Biochemist: The target is an enamine/imine deaminase from Alphaproteobacteria.

Its sequence is: MNIPLSKKRRVGSTLYLSGELGFDADRKIPEGIKAQTENCIANIKATLATEGMDLSNVVSATCYLTDPEDFAAFNEVYAAAFQEPYPVRTTVGSALMIDAKVEITVIAEA

The starting minibinder is: SDEDDEEYEDFLFYALLANLRRVPEMRGDYDRVRELYYRYRDEGLSRREVVRVLEEVLRRARGHRRIEASARALIEMLRI

All structures and binding outcomes here are computed predictions, not laboratory measurements.

Relative to the starting design, our first template, is the D42W variant a tighter or a looser binder?

Structural biologist: Much looser, by prediction. D42, on binder helix 2, forms a salt bridge with target K28, and with tryptophan there the binder cannot be placed reliably. Losing the charge pair and adding bulk may both contribute. The template keeps D42.

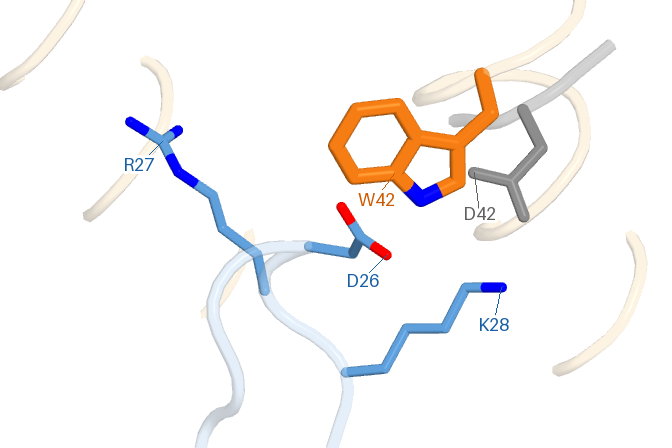
D42W beside target D26, R27 and K28, with the old side chain gray, the new one orange and target residues blue. These views use one predicted model apiece and draw its polar contacts as dashes; the description keeps to bonds found in a majority of the models.

Biochemist: Is the Y30K variant going to bind the target worse?

Structural biologist: Yes, it is predicted to bind worse. Y30, on helix 2, rests against target D99 and hydrogen-bonds to it. Lysine could in principle pair with that aspartate, but the variant has no dependable docking position.

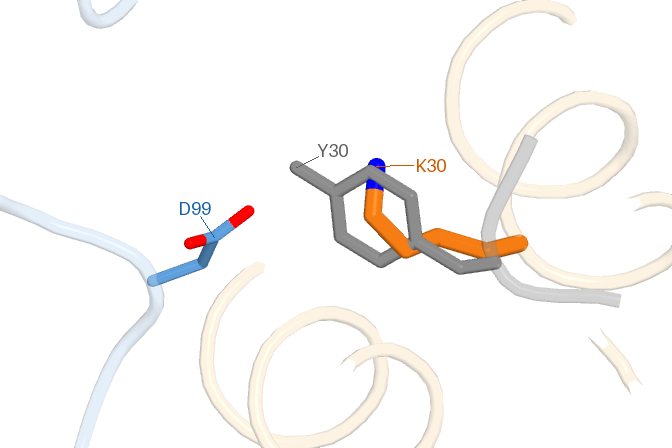
Y30K beside target D99.

Biochemist: Would you expect Y30N to loosen the binder's hold?

Structural biologist: Yes, the modelled hold loosens greatly, and placement is again uncertain. Asparagine can hydrogen-bond but is much shorter. Both steps suggest that target D99 suits tyrosine's combination of ring, reach and hydroxyl, so Y30 stays.

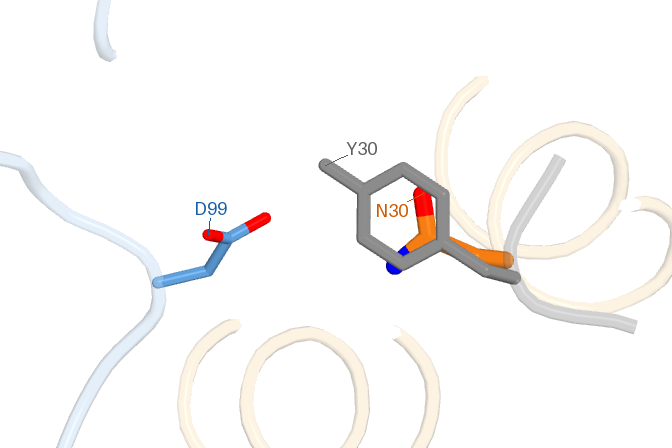
Y30N beside target D99.

Biochemist: Does Y14D reduce affinity?

Structural biologist: Yes, predicted affinity falls steeply. Y14, on helix 1, nestles among target F23, I29, I98 and D99, with hydrogen bonds to the backbones of I29 and D99. The variant yields no trustworthy complex. Aspartate probably leaves that hydrophobic surface uncovered while bringing a negative charge near D99.

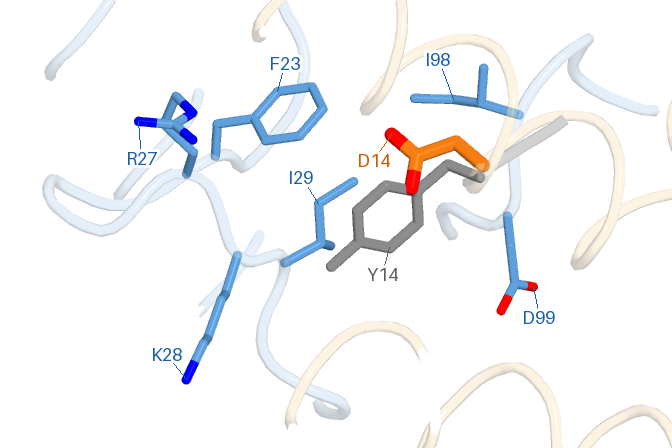
Y14D laid onto the template's pose, with target F23, R27, K28, I29, I98 and D99.

Biochemist: Can you tell me whether L17V damages the interface?

Structural biologist: Yes, computed binding suffers badly. L17, on helix 1, leans against target D99. The shorter, beta-branched valine may fail to reach it and is less favorable in a helix, though the variant's placement is too uncertain to tell.

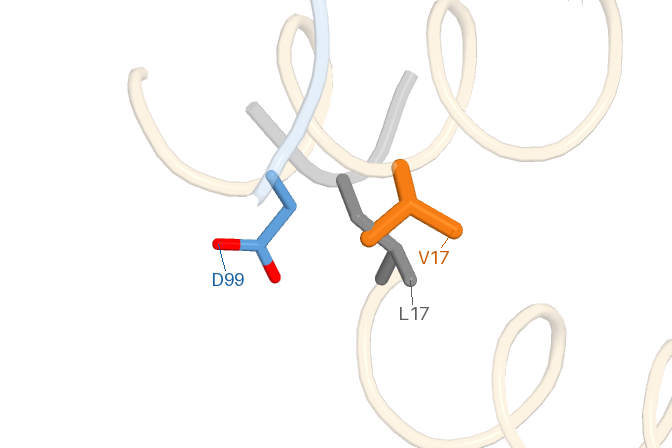
L17V beside target D99.

Biochemist: Is the F11L variant tighter or looser than the template?

Structural biologist: Tighter in the prediction, so it becomes the template. On helix 1, F11 touches target I3 and I98, whereas leucine touches F23 and I98. The smaller hydrophobic side chain may fit better between those two.

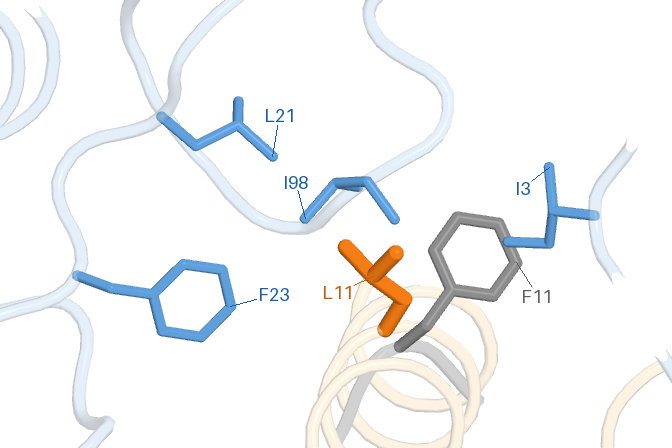
F11L among target I3, L21, F23 and I98.

Biochemist: Is the E7F variant going to bind worse?

Structural biologist: No, it is expected to bind about equally. E7, on helix 1, only grazes target K7 and R27, while phenylalanine lies against target I3. Binder D5 and M77 gain contacts with target M1, but binder R22 loses its hydrogen bond to the target's L96 backbone. These changes may cancel, and the template keeps E7.

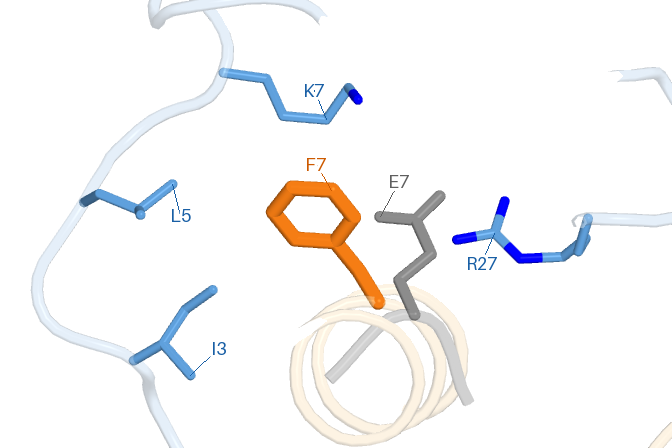
E7F with target I3, L5, K7 and R27.

Biochemist: Would you expect A18Y to loosen the hold?

Structural biologist: Yes, the predicted hold is far weaker. Either side chain at this helix 1 position touches target I98 and D99, but with tyrosine, binder R22 loses its bond to the target's L96 backbone. E7F loses that bond without penalty, so crowding in a space suited to alanine seems the likelier cause.

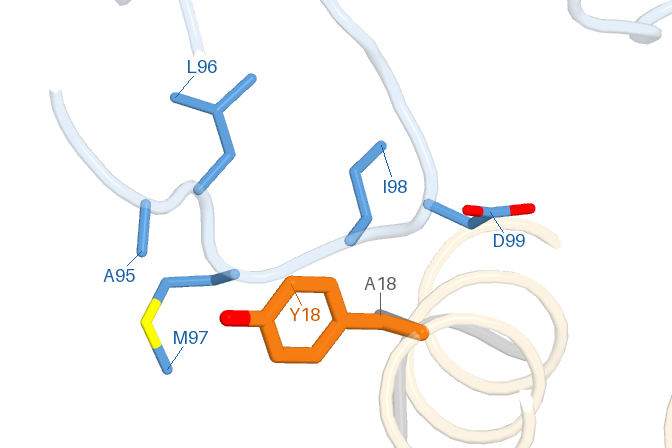
A18Y with target A95, L96, M97, I98 and D99.

Biochemist: Does E6D reduce affinity?

Structural biologist: No, computed affinity seems steady. On helix 1, aspartate preserves all of glutamate's interactions with target R27: the salt bridge, the close contact and a hydrogen bond from the binder backbone. The shorter acid apparently suffices, but the template keeps E6.

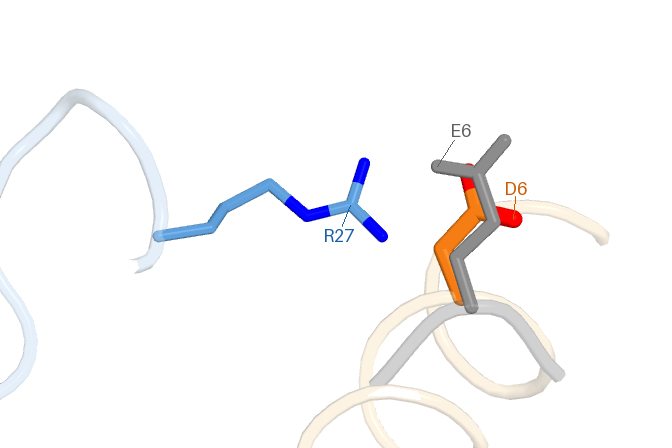
E6D beside target R27.

Biochemist: Does E6W damage the interface?

Structural biologist: Yes, predicted binding suffers. Tryptophan gives up those interactions with target R27 and lies against target K7 and F23. Binder D5 and E7 pick up R27, and binder L11 reaches target I3, but this rearrangement apparently fails to compensate.

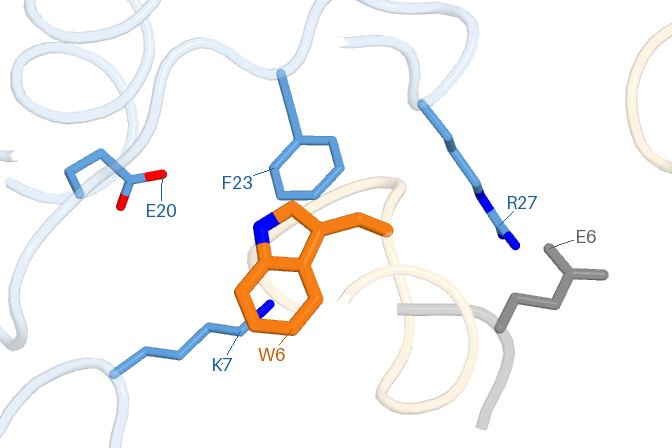
E6W with the old binder laid onto the new pose, showing target K7, E20, F23 and R27.

Biochemist: Is the Y37L variant a tighter or a looser binder?

Structural biologist: Neither; modelled affinity roughly matches the template, which stays as it is. Y37, on helix 2, hydrogen-bonds to the target's R27 backbone, while leucine makes no lasting contact. That bond may be dispensable, or offset by a new one from binder D5 to the target's M1 backbone.

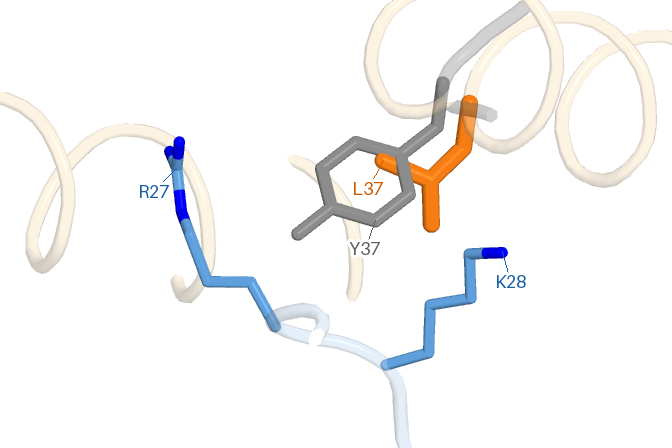
Y37L with target R27 and K28.

Biochemist: Is the Y38L variant going to bind worse?

Structural biologist: Yes, far worse by prediction. Y38, on helix 2, lies against target K28, and the leucine variant finds no convincing binding position. A flat ring probably supports lysine's long hydrocarbon stem better than a branched side chain does.

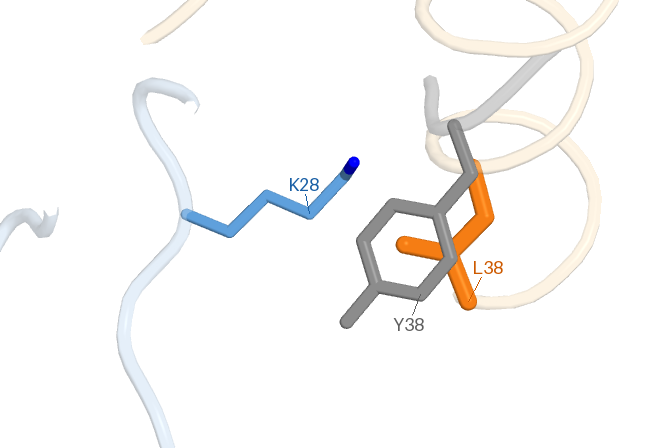
Y38L beside target K28.

Biochemist: Would you expect L11A to loosen the hold?

Structural biologist: Yes, the computed hold loosens sharply, leaving the binder's placement in doubt. Alanine is probably too small to span target F23 and I98. Together with F11L, this suggests that the position needs hydrophobic bulk, with leucine fitting best of the three.

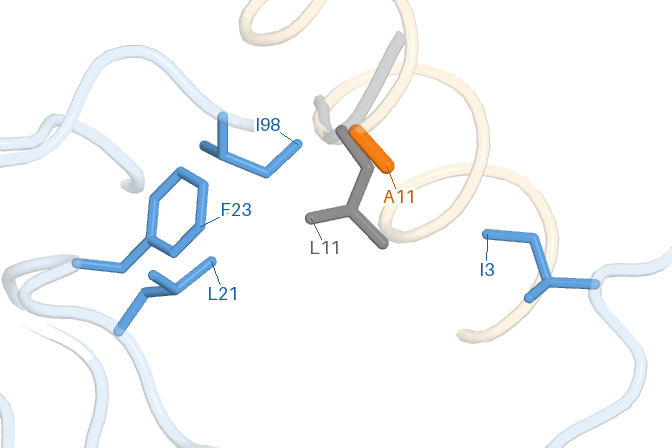
L11A laid onto the template's pose, with target I3, L21, F23 and I98.

Biochemist: Does R34K reduce affinity?

Structural biologist: No, predicted affinity increases, and the edit joins F11L in the template. Both side chains at this helix 2 position form a salt bridge with target E31, so the contacts do not explain the gain.

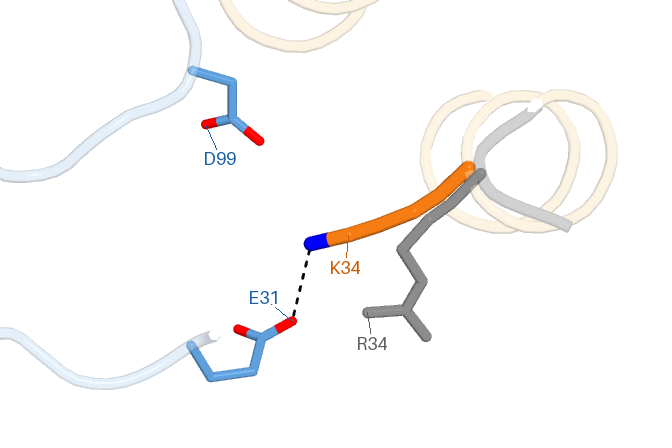
R34K with target E31 and D99.

Biochemist: Can you tell me whether D10A damages the interface?

Structural biologist: It is predicted to benefit binding, so the template takes it too. D10, on helix 1, touches target F23 and forms a salt bridge with target R27; alanine keeps only the F23 contact. Binder E6 also lets go of R27, while binder E7 settles against it and binder R41 hydrogen-bonds to the target's D26 backbone. A small, nonpolar, helix-favoring residue may suit the F23 ring better than an acid does.

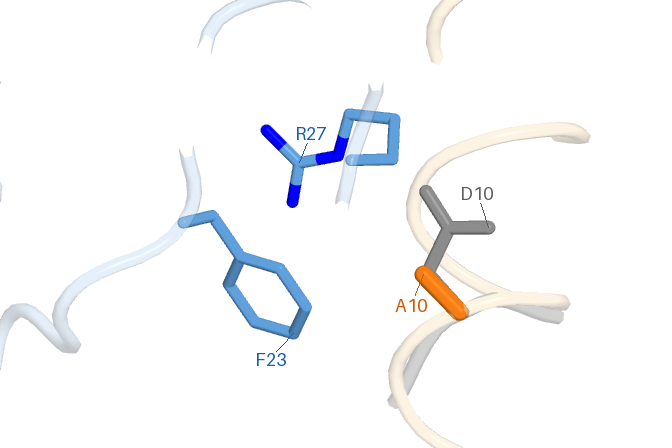
D10A with target F23 and R27.

Biochemist: Is the Y38R variant tighter or looser than that template?

Structural biologist: Far looser, as modelled. Arginine loses tyrosine's contact with target K28 and finds no stable partner. Charge repulsion may contribute, but neutral leucine also fares badly, which points to the missing ring.

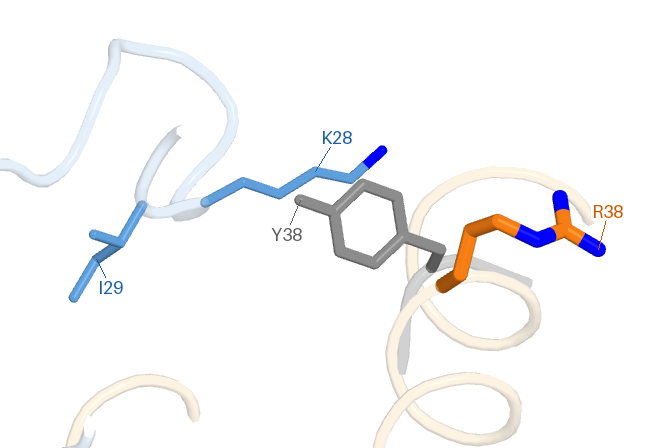
Y38R with target K28 and I29.

Biochemist: Is the E7M variant going to bind worse?

Structural biologist: No, predicted binding is about equal. In this template, E7 forms salt bridges with target K7 and R27. Methionine gives those up, stays against R27 and reaches target F23, apparently an even trade. E7 stays.

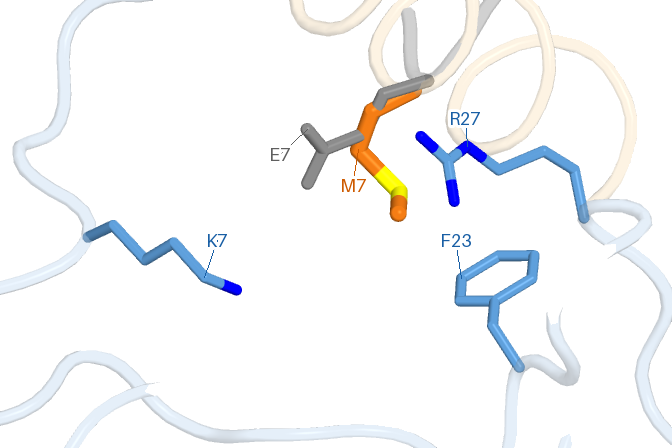
E7M with target K7, F23 and R27.

Biochemist: Which design comes out best overall?

Structural biologist: The one carrying D10A+F11L+R34K, which is predicted to bind far better than the start, with a confidently modelled interface.

Its sequence is: SDEDDEEYEALLFYALLANLRRVPEMRGDYDRVKELYYRYRDEGLSRREVVRVLEEVLRRARGHRRIEASARALIEMLRI

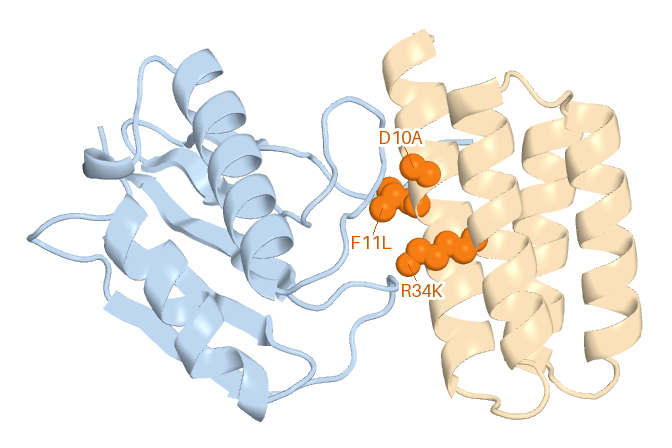
The final complex, with the target pale blue, the binder pale orange and the D10A+F11L+R34K side chains as orange spheres.

Biochemist: What does this target want from a binder?

Structural biologist: The predictions favor two helices fitted closely against the target's loops. On helix 1, they favor tyrosine at 14 and leucine at 11 over target F23 and I98, with small alanines at 10 and 18. Binder L17 and Y30 flank target D99, which also pairs with binder R21, a position no step varies. On helix 2, they favor an aromatic ring at 38 and an acid at 42 for target K28, plus lysine at 34 for target E31.

Binder positions 7 and 37 tolerate the replacements tried, and 6 accepts either acid. The predictions argue against bulky rings at 6, 18 or 42, shortening the leucines at 11 or 17, and replacing the tyrosines at 14, 30 or 38.